# Editing a minibinder against a PRC-barrel protein

The target is a PRC-barrel domain-containing protein from a Chloroflexota bacterium.

Target sequence: MRTGKDLAGLAIIDVRDGKKLGAVDEVVISPDDGRLLGFVMKRGGLFSSEEAIVEMEDVRSIGPDAITVEGDEVVHTPEASAEAFRDARGGDRSLVGRKVVTQGGSVAGQVSDFVVNEEQRRVTALIVGGGLLEQGNALQADRIVSVGPDVIIVRDDGAADGDAGPFAAT

Starting binder: PSYREQVDAIFEQFKEVAAANGIEVSDDRLERFKAYYLEREDDNLAKHPAKYFREFLKFLEKQ

The two are predicted to dock like this:
Amino acid sequence: MRTGKDLAGLAIIDVRDGKKLGAVDEVVISPDDGRLLGFVMKRGGLFSSEEAIVEMEDVRSIGPDAITVEGDEVVHTPEASAEAFRDARGGDRSLVGRKVVTQGGSVAGQVSDFVVNEEQRRVTALIVGGGLLEQGNALQADRIVSVGPDVIIVRDDGAADGDAGPFAAT
Amino acid sequence: PSYREQVDAIFEQFKEVAAANGIEVSDDRLERFKAYYLEREDDNLAKHPAKYFREFLKFLEKQ
């Protein structure tokens, strides 16, 4: 497992020729179910600022030292990406920086980072700071009720066991 | 809550996240990791949990 911040800067490498295609700038997460949708990367030299993307279906491996793909043809412009990928970047449903509120109306803080499982390719926890200590600082993803336009709603601590919320593993 | 109570609560949550990812952390191993923070009295634990979670991940990789 790794955090979103640990994935940032990870090299994206074409295994066909060993070429570095870029480095991860953003990890794109579905606000609906916590699946990793892909990566935004920065390409090339000092004066290039063009964004490029790799969608998760085209990722060969999320390894300890690099993300691998099979060919540079999997690299697209942001405009060519799937609608779900573009919508997840839109800001009104992004995870990092989002306020976290319990179903009971208590502010739990703000998302400072998230935890991913590389094999399952999904978010497994939110790392939350700036809230009350009793609300917790590492919230398991199965506690997420919804990712709304303003806040992320989580179940109260000790709520229903076995409720499989939208981010729960299947 | 005391500094020790904060350390215990935060790292118990980290252990639960690790378990959800198929990584078992024994109580003995967790106590060794917590000892580092108990000696330092780092007041920023609850303010910057992402930093401490990343340190926890690095600790898990070493053992």

Every structure and outcome here is computed, and none has been measured.

## Trial 1: N21M + F53R

What do methionine in the binder's helix 1 and arginine in helix 3 do?

Result: The pair is predicted to destabilize the complex greatly, leaving no reliable pose. The original N21 hydrogen-bonds to target N117 and T124, while F53 rests against target M1, T3, V115 and I127. Methionine cannot replace those bonds, and arginine brings charge to a largely nonpolar patch, so either could be responsible.

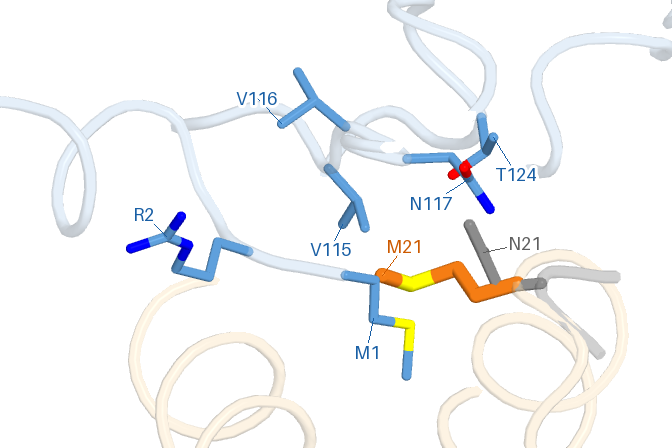
N21M overlaid on the earlier pose, with the old side chain gray, the new one orange, and target residues including M1, N117 and T124 blue. Only one of the repeated predictions is pictured each time, with dashes for its possible hydrogen bonds; the text counts only contacts that most of the models share.

## Trial 2: F53Y + R54V

How do these neighboring helix 3 edits fare?

Result: A large destabilization is predicted, with no dependable placement. Valine gives up R54's salt bridge to target D6, and tyrosine adds a hydroxyl that may be hard to accommodate near target V115 and I127.

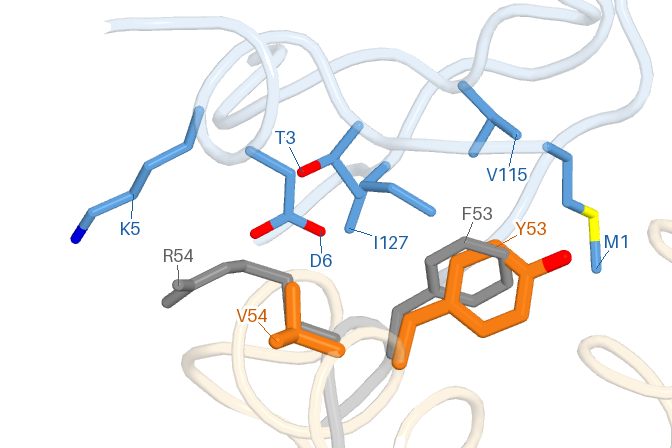
F53Y + R54V overlaid on the earlier pose near target D6, V115 and I127.

## Trial 3: Q13K + A46T + A50L + F53M

What about editing helices 1 and 3 together?

Result: The set is predicted to destabilize the complex severely, and docking becomes uncertain. Q13's amide had hydrogen-bonded to the backbone of target N137 and A138, which lysine may not reproduce. Methionine also lacks F53's broad ring, though neither edit can be singled out.

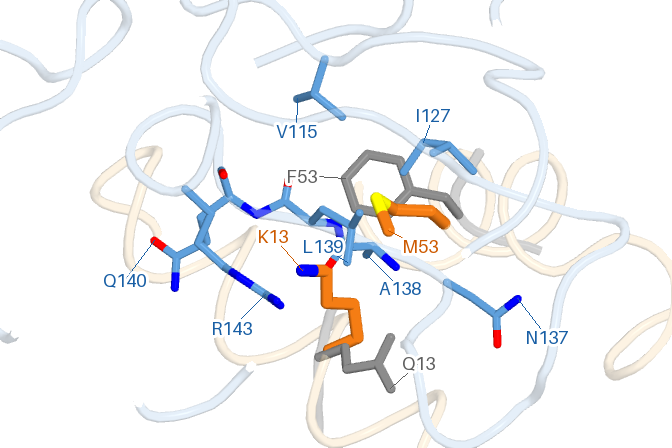
F53M and Q13K overlaid on the earlier pose near target V115, I127, N137 and A138.

## Trial 4: A9R + A46S + A50S + L57V

What follows from replacing three alanines and a leucine?

Result: These edits are predicted to stabilize the complex, and the variant becomes the current lead. Where A9 had no steady contact, R9 reaches the backbone of target L133 and E134 and forms a salt bridge with D157. Binder S50 gains a hydrogen bond to target D113.

S46 stays against target L133 but loses a backbone bond to N137, and V57 still meets target M1. The new polar contacts plausibly explain the gain, although no edit is isolated.

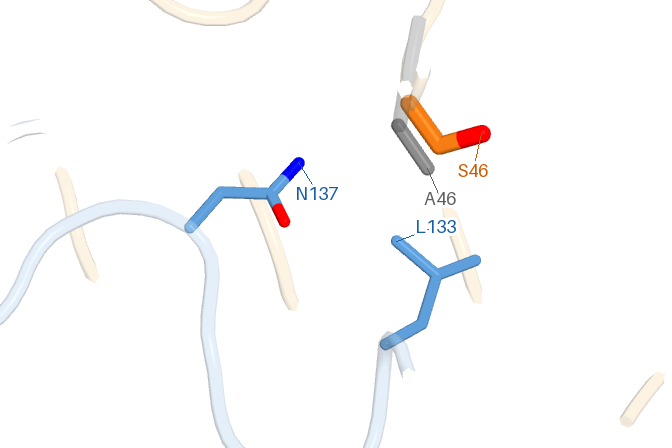
A46S beside target L133 and N137.

## Trial 5: F53Y + R54I + L60I

How does helix 3 take a tyrosine and two isoleucines?

Result: Predicted stability falls sharply, and no trustworthy pose emerges. Binder L60 only grazed target M1, so suspicion falls on the altered ring and the removed salt bridge to target D6. As in trial 2, the two are confounded.

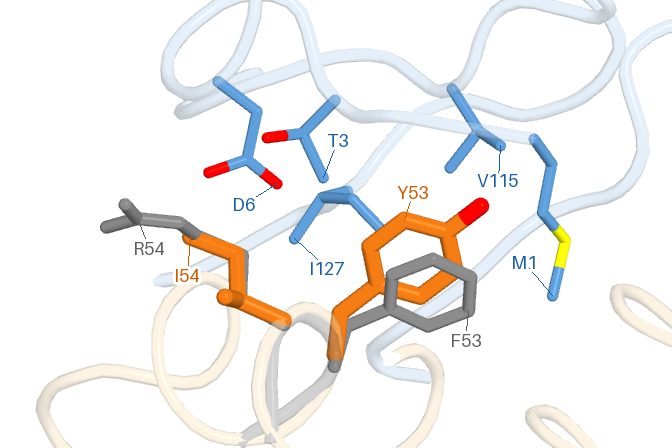
R54I and F53Y overlaid on the earlier pose near target T3, D6 and I127.

## Trial 6: P49S + R54M + F56I

Do these helix 3 substitutions change the picture?

Result: They are predicted to destabilize the complex heavily, leaving its geometry unsettled. Serine offers less nonpolar surface than P49 did to target I127, G129 and N137, and neutral methionine cannot pair with target D6. Binder F56 had little contact to lose.

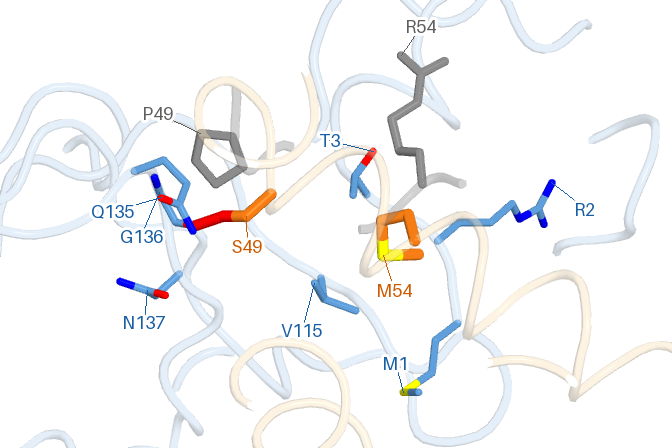
R54M and P49S with target residues including T3, V115 and N137.

## Trial 7: R9D + F14I

What happens with aspartate and isoleucine in helix 1?

Result: The predicted destabilization is large, with no convincing pose. Aspartate cannot donate R9's hydrogen bonds and might repel target D157. Isoleucine also removes the ring that lay against target A138.

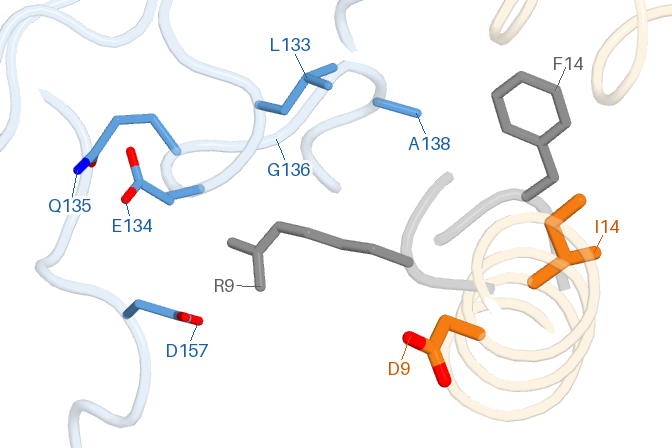
R9D + F14I overlaid on the earlier pose near target L133, E134, A138 and D157.

## Trial 8: S46R

Does a long, charged residue here in helix 3 matter?

Result: Predicted stability is essentially unchanged, and the current lead stays. Arginine leans on target L133 as serine did and finds no salt bridge. Binder L45 gains a backbone bond to target N137 while R9 leaves L133, changes that may offset each other.

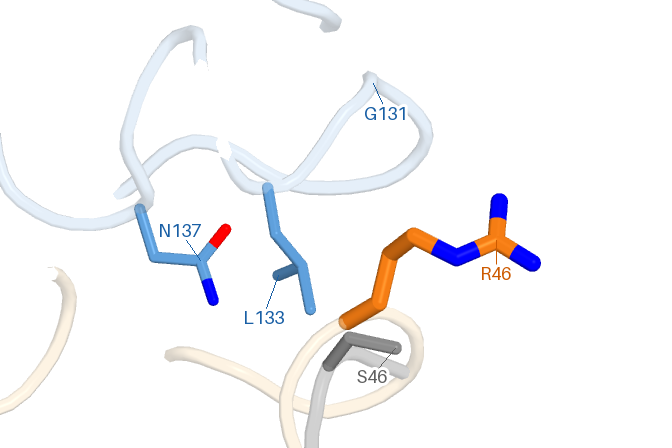
S46R near target G131, L133 and N137.

## Trial 9: N21Y + P49V

What do a helix 1 tyrosine and a helix 3 valine bring?

Result: This combination is predicted to destabilize the complex, and its pose is uncertain. A bulky ring probably cannot reproduce N21's compact hydrogen bonding to target N117 and T124. Valine's effect near target I127 cannot be separated out.

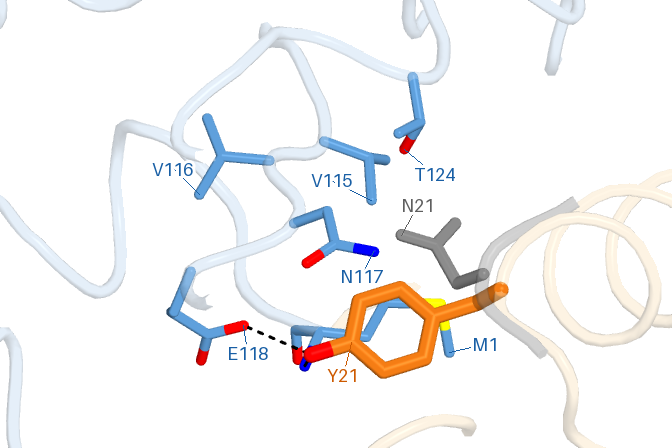
N21Y near target M1, N117 and T124.

## Trial 10: R9Y + Q13M + I23L + F53K

How do edits across helix 1, the following loop and helix 3 fare?

Result: The model predicts strong destabilization and cannot place the binder reliably. The side chains that bonded to the target's L133–A138 stretch are replaced, and lysine puts charge where F53 met target V115 and I127. These changes obscure any effect of I23L beside target M1.

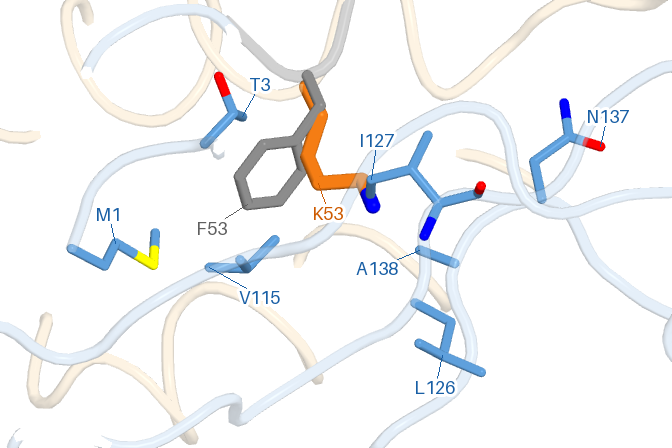
F53K overlaid on the earlier pose near target M1, T3, V115 and I127.

## Trial 11: R54K

Is one positive residue as good as another in helix 3?

Result: Lysine is predicted to destabilize the complex. It keeps the salt bridge to target D6 but loses arginine's packing on T3 and D6, and binder S50 lets go of target D113. New contacts from binder Q13 and L45 apparently do not compensate. Arginine's broad, flat tip seems to matter beyond its charge.

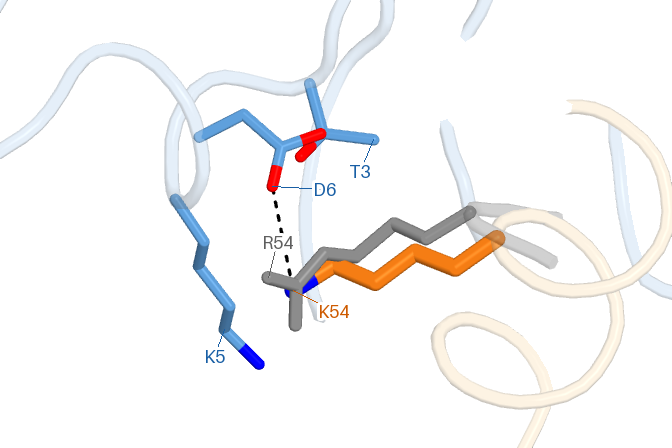
R54K beside target T3, K5 and D6.

## Trial 12: R9F + N21F + P49I + L60N

What about two rings in helix 1, with isoleucine and asparagine in helix 3?

Result: A steep loss of stability is predicted, without a credible pose. Phenylalanine can supply neither R9's salt bridge to target D157 nor N21's hydrogen bonds to target N117 and T124. The isoleucine therefore tells us little about position 49.

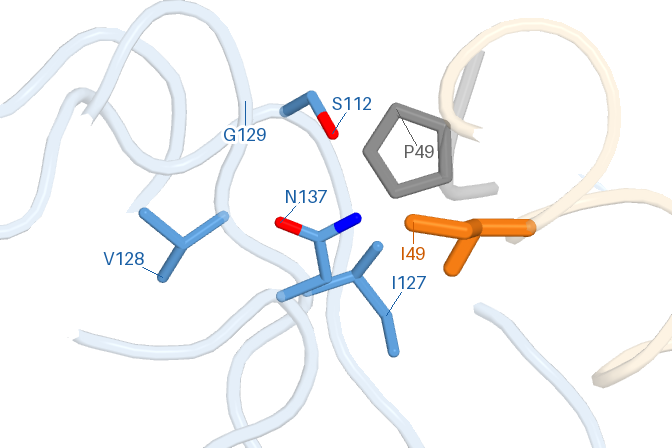
P49I overlaid on the earlier pose near target I127, G129 and N137.

## Trial 13: Q6R + I23P + L45Q + S50V

Where does this scattered set of edits lead?

Result: It is predicted to destabilize the complex substantially, and the binder's position is unresolved. Valine removes the hydroxyl that bonded to target D113. Proline may reshape the binder loop that touched target M1, and Q6's packing on target L133 could also suffer.

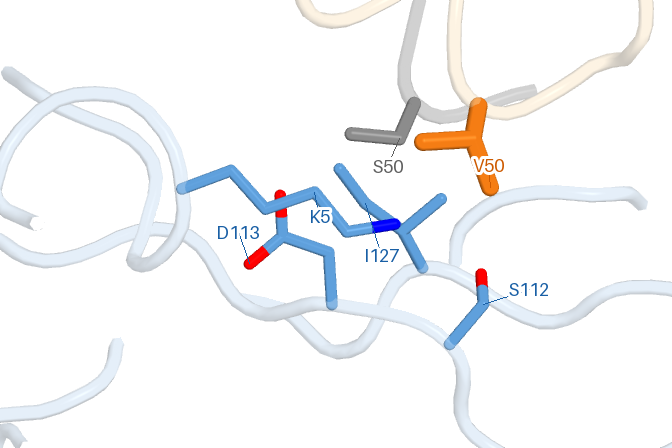
S50V near target S112, D113 and I127.

## Trial 14: R9A + V17L + R54K

What if both arginines change along with a helix 1 valine?

Result: Stability drops far in the prediction, and no firm pose remains. R54K was unfavorable alone, and alanine now removes R9's polar contacts. Leucine may also crowd target V115 and A125, where V17 sat.

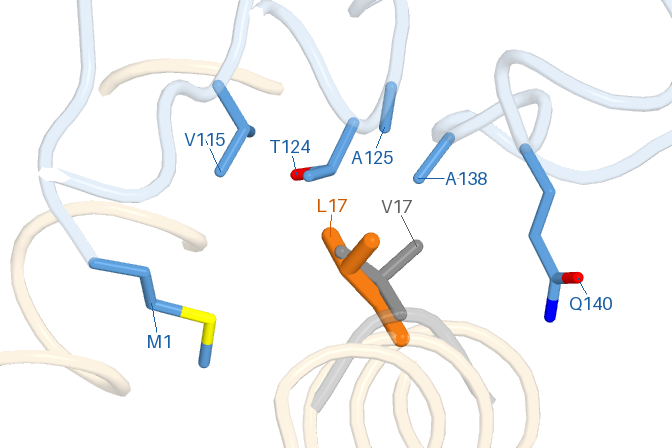
V17L near target V115, T124 and A125.

## Trial 15: P49L

How does leucine compare with proline early in helix 3?

Result: Leucine is predicted to stabilize the complex and enters the current lead. It keeps contact with target I127 and N137 and trades G129 for G136. Binder R9 gains hydrogen bonds to target G136 and N137, and Q13 gains one to N137, although some helix 1 packing is lost. The larger side chain may settle this target loop against the binder.

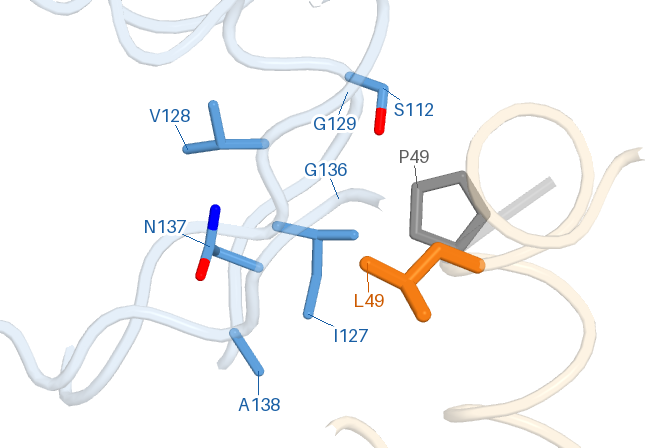
P49L among target I127, G129, G136 and N137.

## Trial 16: E31D + H48N

Do smaller polar residues in helices 2 and 3 make a difference?

Result: The prediction is a more stable complex, so both edits carry forward. Neither position touches the target steadily before or after, so contacts do not explain the gain.

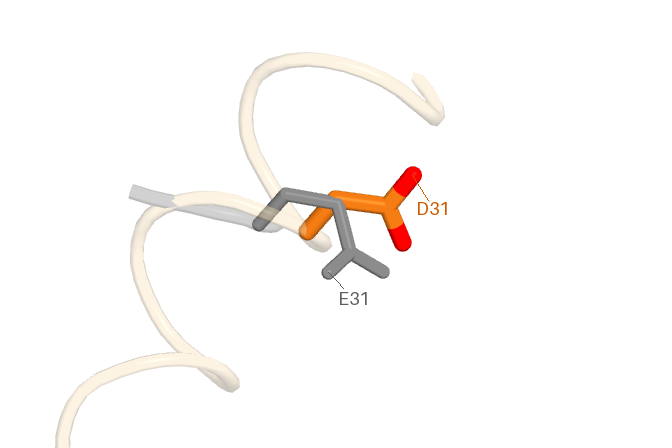
E31D, with no target residue close enough to draw.

## Trial 17: R9E + L49D + R54F + V57L

What do two acids, a ring and a leucine do?

Result: They are predicted to destabilize the complex drastically, with no settled pose. Glutamate cannot donate R9's hydrogen bonds to target G136 and N137, aspartate replaces L49's nonpolar packing there, and phenylalanine removes the salt bridge to target D6. Any of these could contribute.

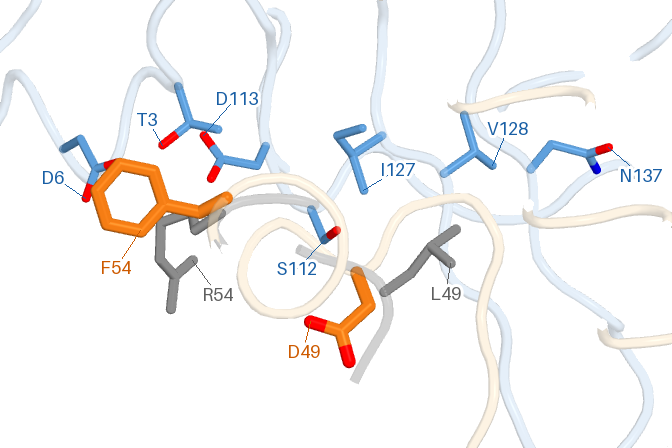
R54F and L49D overlaid on the earlier pose near target D6, I127 and N137.

## Trial 18: P1M + Y37I + L45F

What comes of editing the N-terminus and helices 2 and 3?

Result: The trio is predicted to stabilize the complex and is kept. The binder's new M1 packs against target Q135, which proline only brushed. S46 gains a backbone hydrogen bond with target G130, while F56 loses touch with target M1. Binder I37 and F45 make no steady target contact, so any contribution from them is probably indirect.

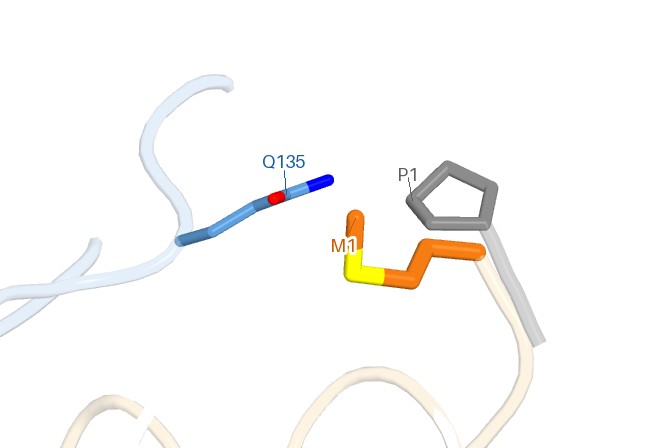
P1M beside target Q135.

## What this target wants

The best design comes from trial 18 and carries the edits of trials 4, 15, 16 and 18. It is predicted to form a far more stable complex than the start, with a confidently modelled interface.

Final binder: MSYREQVDRIFEQFKEVAAANGIEVSDDRLDRFKAYILEREDDNFSKNLSKYFREFVKFLEKQ

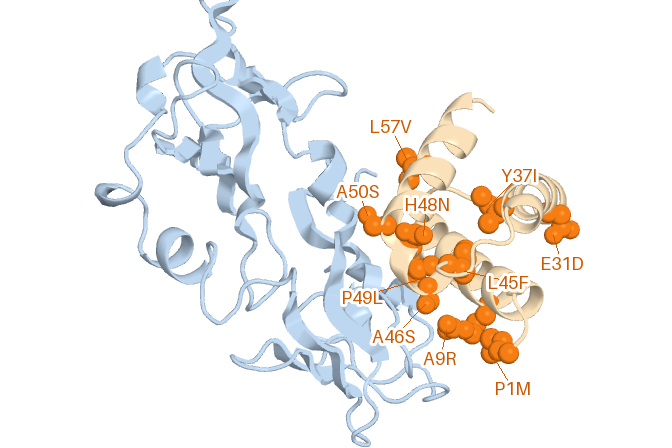
The final complex, with the target pale blue, the binder pale orange, and side chains that differ from the start as orange spheres.

The predictions favor a nonpolar center, with binder F53 against target M1, T3, V115 and I127, and V17 against V115, A125 and A138. Binder I23 and V57 flank target M1, F14 meets A138, and leucine is preferred to proline at 49, beside target G136 and N137.

Around that center, they favor well-placed polar groups. Binder R9 and Q13 hydrogen-bond along target Q135–A138, N21 to N117 and T124, and S50 to D113. R54 forms salt bridges with target D6 and D113 despite the nearby positive K5. Position 46 accepts serine or arginine.

The changes to avoid are replacing F53, exchanging R54 even for lysine, putting acids at 9 or 49, and removing the polar side chains at 13, 21 or 50. Only the R54K warning rests on a single edit, and the others are inferred from combinations.